# Design review: a nanobody against a CesD/SycD/LcrH family chaperone

A glutamate on one of the target's helices stood out in the starting complex, where the nanobody met it with a salt bridge, a hydrogen bond and an aromatic ring. The target was a type III secretion system chaperone of the CesD/SycD/LcrH family, from Pseudomonadota.

Target sequence: MSLNTEETMNLSDTFKQLRADLEALPSSKRLTFTDTEAIYSIAYNLVAQGHYEEGLRRFAILTLYRPTEAKYLAGLAVCNQMLGRYDFAIGNFAFAANIEPGKPEYLLNIAECEILKKDYVAARETLEAVIAFCKEKGGFDAIRERAEAMLAFVFKGVESAQC

Starting nanobody: QVQLQESGGGLVQAGGSLRLSCAASGNISSFLRMGWYRQAPGKEREFVAGILIAGFINYADSVKGRFTISRDNAKNTVYLQMNSLKPEDTAVYYCAVRVLTALLRDSDNRYWGQGTQVTVSS

Predicted complex (target, then binder):
Amino acid sequence: MSLNTEETMNLSDTFKQLRADLEALPSSKRLTFTDTEAIYSIAYNLVAQGHYEEGLRRFAILTLYRPTEAKYLAGLAVCNQMLGRYDFAIGNFAFAANIEPGKPEYLLNIAECEILKKDYVAARETLEAVIAFCKEKGGFDAIRERAEAMLAFVFKGVESAQC
Amino acid sequence: QVQLQESGGGLVQAGGSLRLSCAASGNISSFLRMGWYRQAPGKEREFVAGILIAGFINYADSVKGRFTISRDNAKNTVYLQMNSLKPEDTAVYYCAVRVLTALLRDSDNRYWGQGTQVTVSS
């Protein structure tokens, strides 16, 4: 490995390299949308059965081939979360949120990961931002109520640690 | 590796305004969160305002309506416009960011600025 290769690569550079590699393949060897959706169905069922390692591998392939498909990123995130890899899950949900910015659900998922890693300061900030969004936009009452319930849990956790 | 450069602090009369800036440099592809925190003498550090991924914004109740957070993505800079300043706003203000540097790597890259003093005289 060349010196400092990992230090000079970032998310944008990684995506550019992966996309370039995929685009260099002959069209007869590329996965079609139908192919990726078939893999998605398999991965979804693996997750439903609790087979998170197997699901993770499929969702990793899916995000490699379709890096801007939010549901593939969300699937990858769920697998990482269930495997206890919360920082990876947060990053995956964050990219899904950038693709679909009008969906506060991804930030709820981020907050859940923050709670699981016991980063209650971050969780509070995330949940308060979701609540503010839901109040401003309207039509997100169920999401807002869930965020408020999670926030109440976070406040009880912080109070216990302070005492 | 990310470096944060804060600016814009100083002394101001009550009722006045200041604009804080925080420029982030280094290997950044996206922000999970950028925010401002403050610590007054003898008090714990508290959240002031934040911009999260996808543009979600939150303010502490004590500054809502008086402070405005904004971001310039081209410059990787977050701003805090502070209006109608009160002596209670006197504190050291810290910029903090968490950035995403690689999709397939650990995303826990949290950085803090050194802080800038804001003093509001009565």

All structures and binding effects described here were computed, and would need experiments to confirm them. Numbering runs sequentially along each chain, without an antibody scheme. Residues belong to the binder unless identified as the target's.

That glutamate, target E125, was engaged by R33 of CDR1 and the framework residues Y37 and F47. CDR2 covered a largely nonpolar surface that included target A94, L107, A129 and F133. CDR3 reached target F15, paired arginines with target D119, and brought its own D106 and D108 close to the similarly charged target D87. Each design was made from, and compared with, the best so far, called the incumbent.

## CDR2 and the CDR3 residues near target D87

Judged against the starting nanobody, the first design, L52->F, I53->V and S107->P, conferred essentially no change in predicted binding. In CDR2, F52 kept target A129 but exchanged target L107 and T126 for E125, while the shorter V53 held target A94 and let go of target N98. In CDR3, P107 had no lasting contact. The pose shifted, bringing L100 onto target A94 and R105 into a salt bridge with target E7. Gains and losses may have cancelled, and the start remained the incumbent.

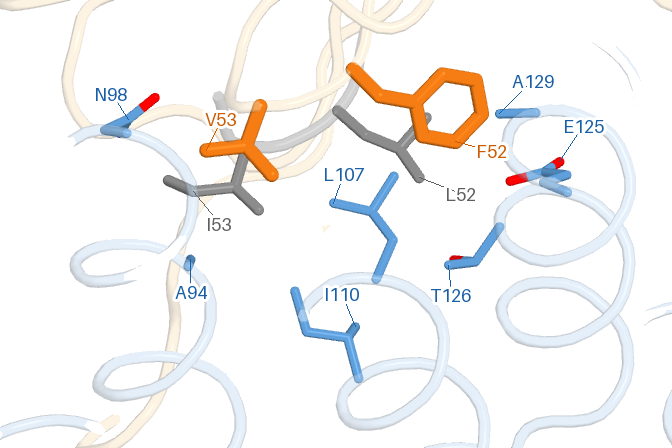
L52->F and I53->V near target A94, N98, L107, E125 and A129, with old side chains in gray, new ones in orange and target residues in blue. Only one of the repeated predictions is pictured each time, with dashes for its possible hydrogen bonds; a bond that most other predictions lack is treated as absent in the text.

Next to the incumbent, the R105->Y variant was predicted to bind the target better. This CDR3 arginine had only grazed target F88, whereas the tyrosine lay against target D87 in a shifted pose. Removing a positive charge near an aspartate is not an obvious gain, so ring packing or the repositioning may have mattered more than charge. Y105 was carried forward.

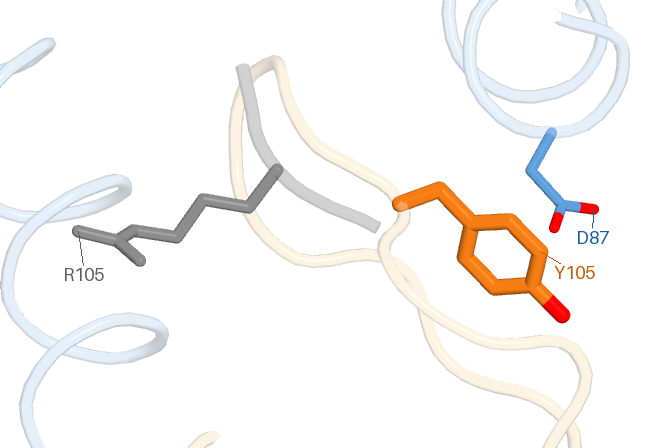
R105->Y beside target D87, with the old binder laid onto the new pose.

Bearing the S107->P mutation alone, the binder was predicted to bind less strongly. Proline rested against target D87, which serine had only brushed, so the contacts did not explain the decline. Its ring may have restricted the CDR3 backbone, a cost that the first design's other differences could have masked. S107 stayed.

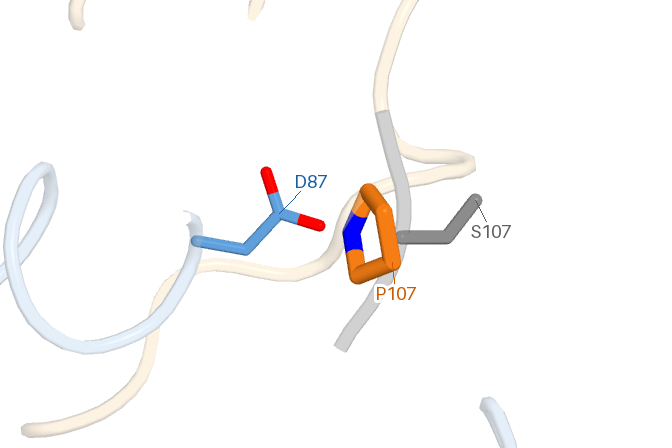
S107->P beside target D87.

Together, I53->V and Y105->V made the nanobody a better predicted binder. V53 again kept target A94 and gave up target N98, while V105 left target D87 and only skimmed target F88. Elsewhere, L100 settled on target A94 and D106 on target D87. The smaller side chains may have let their neighbours seat better, though neither mutation could be credited separately. This design became the incumbent.

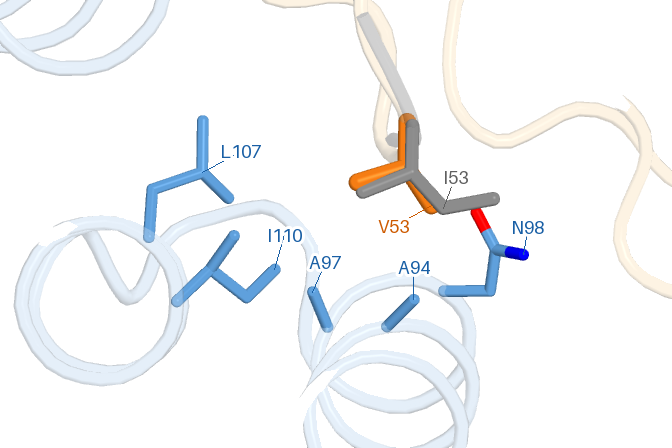
I53->V among target A94, A97, N98, L107 and I110.

## CDR1 and the middle of CDR3

Relative to the incumbent, L32->N, A102->N and L103->K made the modelled interaction far weaker. L32 had covered target I90, and L103 had come to sit against target L73 and F95, its backbone hydrogen-bonded to target N92. Their replacements lost these contacts. N102 reached target F88, but the pose shifted, L100 moved from target A94 and F95 to I90, and L52 left target L107. Putting polar groups in place of interfacial leucines was a plausible cause, although no mutation was isolated. None was kept.

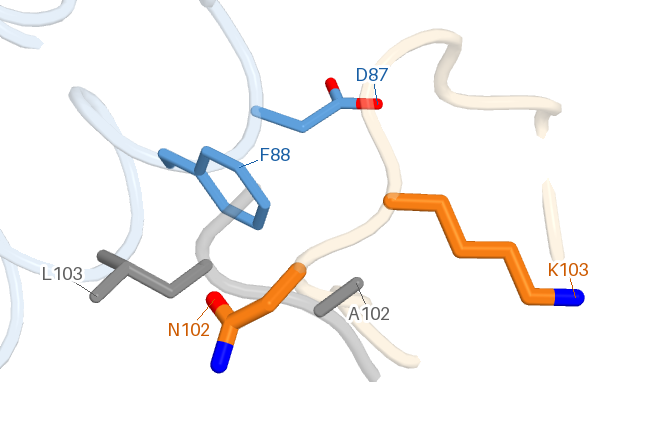
L103->K and A102->N near target D87 and F88, with the old binder laid onto the new pose.

Judged against the incumbent, S30->R, R33->E and F56->Y conferred diminished predicted binding. R33 had formed salt bridges with target E114 and E125 and a hydrogen bond to target T126; E33 instead placed a negative charge beside target E125. R30 found no steady partner, while Y56 kept the phenylalanine's contacts and added a hydrogen bond to the backbone of target P101. In the shifted pose, R98 and R110 took over the target glutamates, but L52, L100 and L103 lost contacts. Charge reversal was the likeliest, though unproven, cause. The incumbent stood.

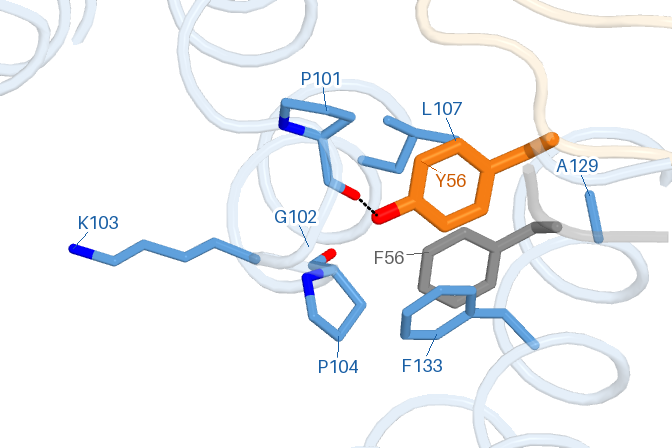
F56->Y among target P101, P104, L107, A129 and F133.

Next to the incumbent, the variant with R98->G and L103->F was predicted to bind about equally well. R98 had been only marginally in touch with target D119, so glycine sacrificed little. F103 kept target F95 but lost target L73 and the bond to target N92. New contacts, R33 with target A122 and R110 with target E125, may have compensated. Neither mutation was adopted.

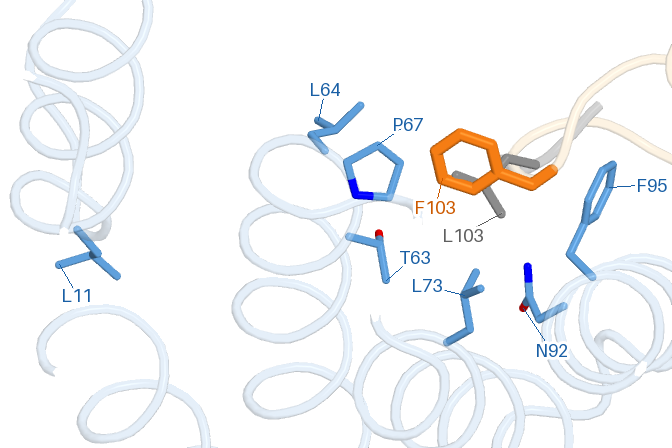
L103->F among target T63, P67, L73, N92 and F95.

## The CDR2 turn and the pocket at target F95

Bearing F56->W and L103->M, the binder was predicted to bind far less strongly. W56 retained the old ring's contacts, added target V130 and hydrogen-bonded to the backbone of target P101. M103 stayed on target L73 and F95 without the bond to target N92. Meanwhile, L52 lost target L107, and N58 its hydrogen bond to target E128. The bulky indole may have disturbed its CDR2 neighbours even as it gained contacts, but the methionine could also have contributed. Both were dropped.

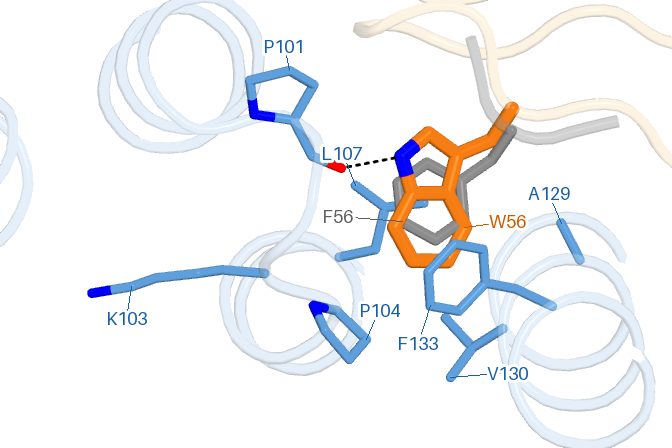
F56->W among target P101, P104, L107, V130 and F133.

On its own, A54->P made the nanobody a far worse predicted binder. Alanine had fitted against target A97 and P101, with a hydrogen bond from its backbone to target N98. Proline kept only a glancing touch on target N98, and the adjacent V53 came off target A94, although F56 gained target V130. This turn probably could not accommodate proline's rigid ring and stay seated. A54 was retained.

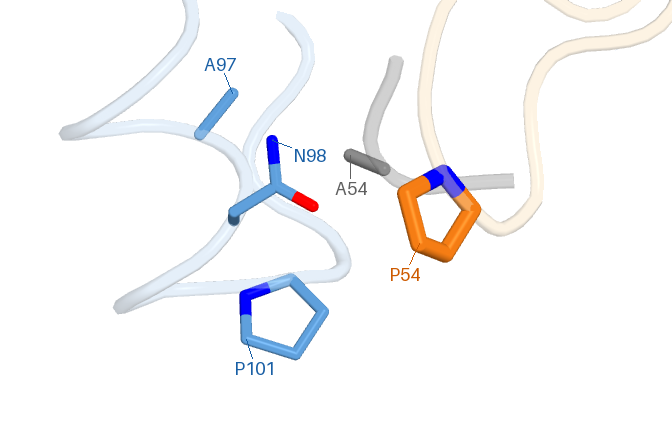
A54->P beside target A97, N98 and P101.

Relative to the incumbent, L103->F alone made the computed interaction neither clearly stronger nor weaker. The ring preserved the leucine's contacts, including the backbone bond to target N92, and extended to target T63 and P67. V105 also reached target L11, yet the wider coverage brought no evident benefit, and L103 stayed. The result suggested that R98->G had been roughly neutral in the earlier pairing.

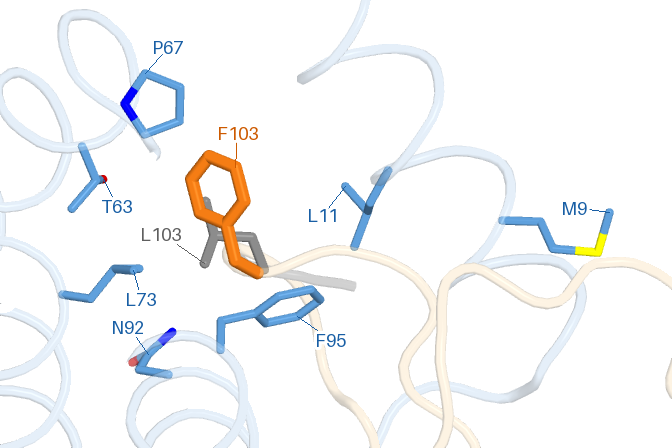
L103->F with target L11, T63, P67, L73, N92 and F95.

Judged against the incumbent, L103->T conferred no appreciable change in predicted binding. Threonine abandoned target L73, N92 and F95 for target S12, while R33 gained contact with target A122 and Y37 leaned on target E125. Filling the pocket therefore seemed dispensable when other contacts were available. The incumbent was unchanged.

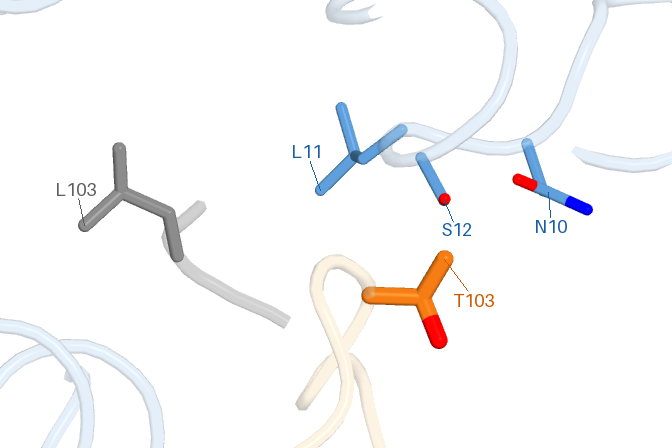
L103->T near target N10, L11 and S12, with the old binder laid onto the new pose.

## The helix face around target A94

Next to the incumbent, the variant with S30->Y and D106->N was predicted to bind worse. In CDR1, S30 had scarcely reached target N98, whereas Y30 lay on target A94 and hydrogen-bonded to the backbone of target G91. N106 removed a charge repulsion with target D87 but also lost the packing there. L100 left target A94, and L103 lost its bond to target N92. The tyrosine may have competed with CDR3 for the same surface, although the mutations were not separated. Neither was carried forward.

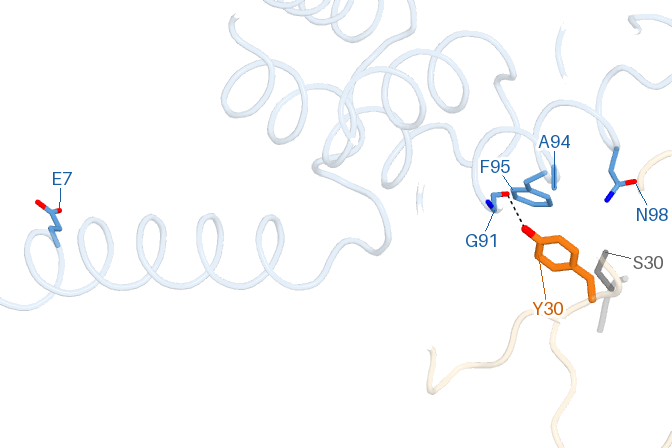
S30->Y near target G91, A94, F95 and N98.

Bearing L52->F, L100->H and L104->M, the binder was expected to bind far less strongly. F52 traded target L107 for E125. H100 touched target G91 and A94 but no longer F95, and M104 gave up the leucine's hold on target L11. The L103 bond to target N92 and the D106 packing against target D87 also disappeared. With the losses concentrated in CDR3, the more polar histidine may have suited this surface poorly, but its share was unresolved. The design was set aside.

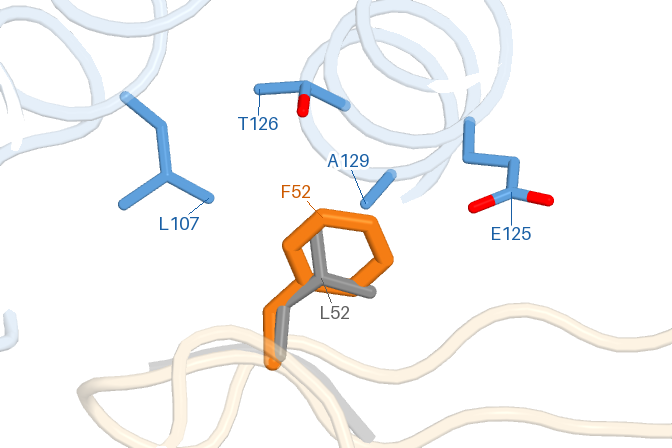
L52->F among target L107, E125, T126 and A129.

The single mutation V53->S made predicted binding far worse. Serine still touched target A94 and added hydrogen bonds to that residue's backbone and to target N98, while R110 gained a salt bridge with target D119. These contacts alone did not account for the loss. Isoleucine and valine had both served here, so the position probably needed nonpolar bulk, and the new bonds may not have repaid the cost of stripping water from a hydroxyl. V53 stayed.

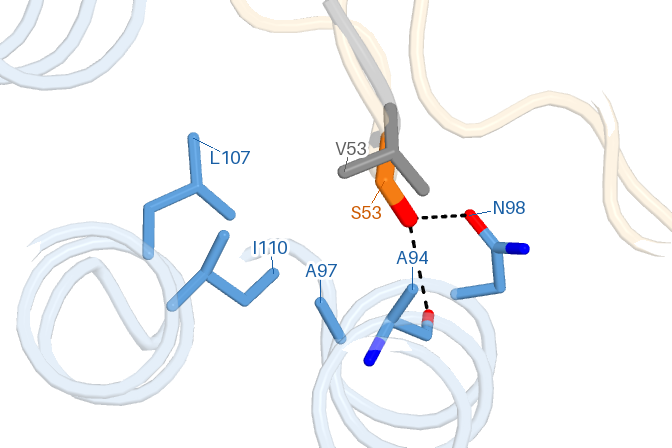
V53->S among target A94, A97, N98, L107 and I110.

## CDR2 between target G102 and A129

Relative to the incumbent, L52->F alone left the modelled interaction about as strong as before. The ring again swapped target L107 for E125 while keeping target T126 and A129. Y37 gained packing against target E125, and N58 lost its hydrogen bond to target E128. The mutation was not adopted, but its neutrality pointed to L100->H, L104->M or a combined effect as the source of the large loss in their shared design.

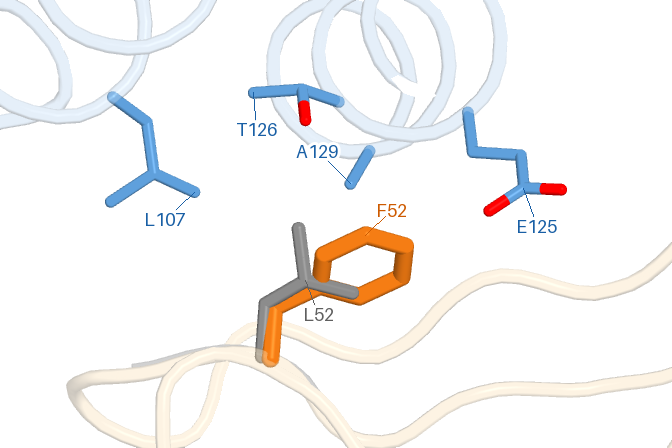
L52->F beside target L107, E125, T126 and A129.

Judged against the incumbent, L52->F, A54->G and A102->N conferred improved predicted binding. G54 replaced the alanine's contacts with a backbone-to-backbone hydrogen bond to target G102, perhaps allowed by glycine's flexibility. In CDR3, A102 had hardly met target F95, whereas N102 lay against target S12 and hydrogen-bonded to it. L32 gained target I110 and R33 engaged target A122, while F56 left target A129 and N58 left target E128. F52 made the same contacts as when it was neutral alone, so the gain probably required at least one of its companions. All three entered the new incumbent.

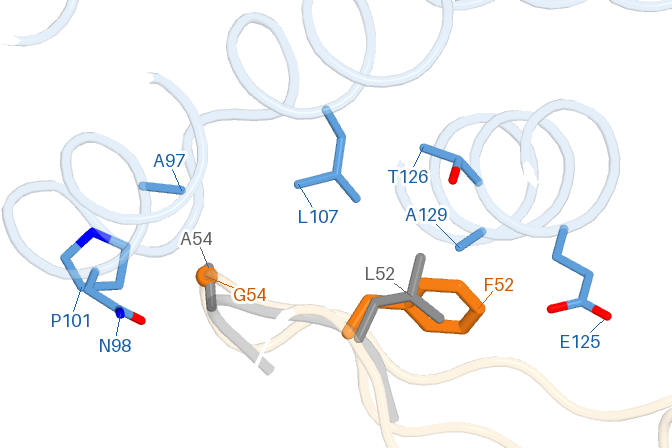
L52->F and A54->G near target A97, N98, P101, E125, T126 and A129.

Next to that incumbent, the F56->P variant was predicted to bind worse. Phenylalanine had spanned target G102, K103, P104, L107 and F133, but proline reached only target L107 and F133. L32 also lost target I110, and R33 ceded its salt bridge with target E114 to R98. The smaller ring apparently could not bridge the target's loop and helices, and F56 was kept.

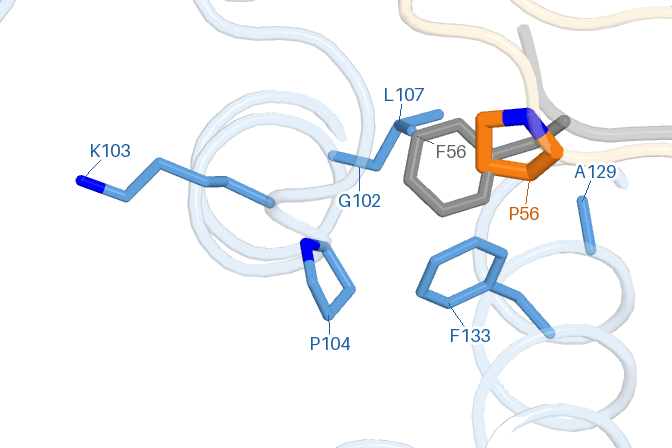
F56->P among target G102, K103, P104, L107 and F133.

## The interface as a whole

The best design differed from the start by L52->F, I53->V, A54->G, A102->N and R105->V. It was predicted to bind far better than the starting nanobody, with a confidently modelled interface.

Final nanobody: QVQLQESGGGLVQAGGSLRLSCAASGNISSFLRMGWYRQAPGKEREFVAGIFVGGFINYADSVKGRFTISRDNAKNTVYLQMNSLKPEDTAVYYCAVRVLTNLLVDSDNRYWGQGTQVTVSS

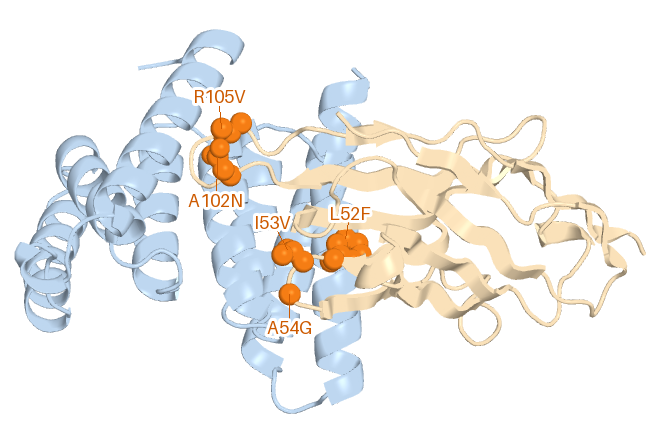
The whole final complex, with the target in pale blue, the binder in pale orange and side chains that differ from the start as orange spheres.

The predictions favored a closely fitted, mostly nonpolar CDR2: leucine or phenylalanine at 52, a branched hydrophobic residue such as valine at 53 against target A94, glycine or alanine at 54, and phenylalanine at 56 over target P104, L107 and F133. The clearest things to avoid, each tested alone, were serine at 53 and proline at 54, 56 or 107.

On the less direct evidence of combined mutations, the predictions also favored a positive R33 facing target E114 and E125, leucines at 32, 100 and 104, and a hydrogen-bonding asparagine at 102 near target S12. Designs with an acid at 33, a large residue at 30 or tryptophan at 56 were predicted to bind worse. Position 105 did well with an uncharged side chain, and 103 accepted leucine, phenylalanine or threonine, while lysine and methionine there appeared only in much poorer designs. Overall, the predictions favored preserving nonpolar cover and charge pairing on this target, and an added hydrogen bond was no assurance of a gain.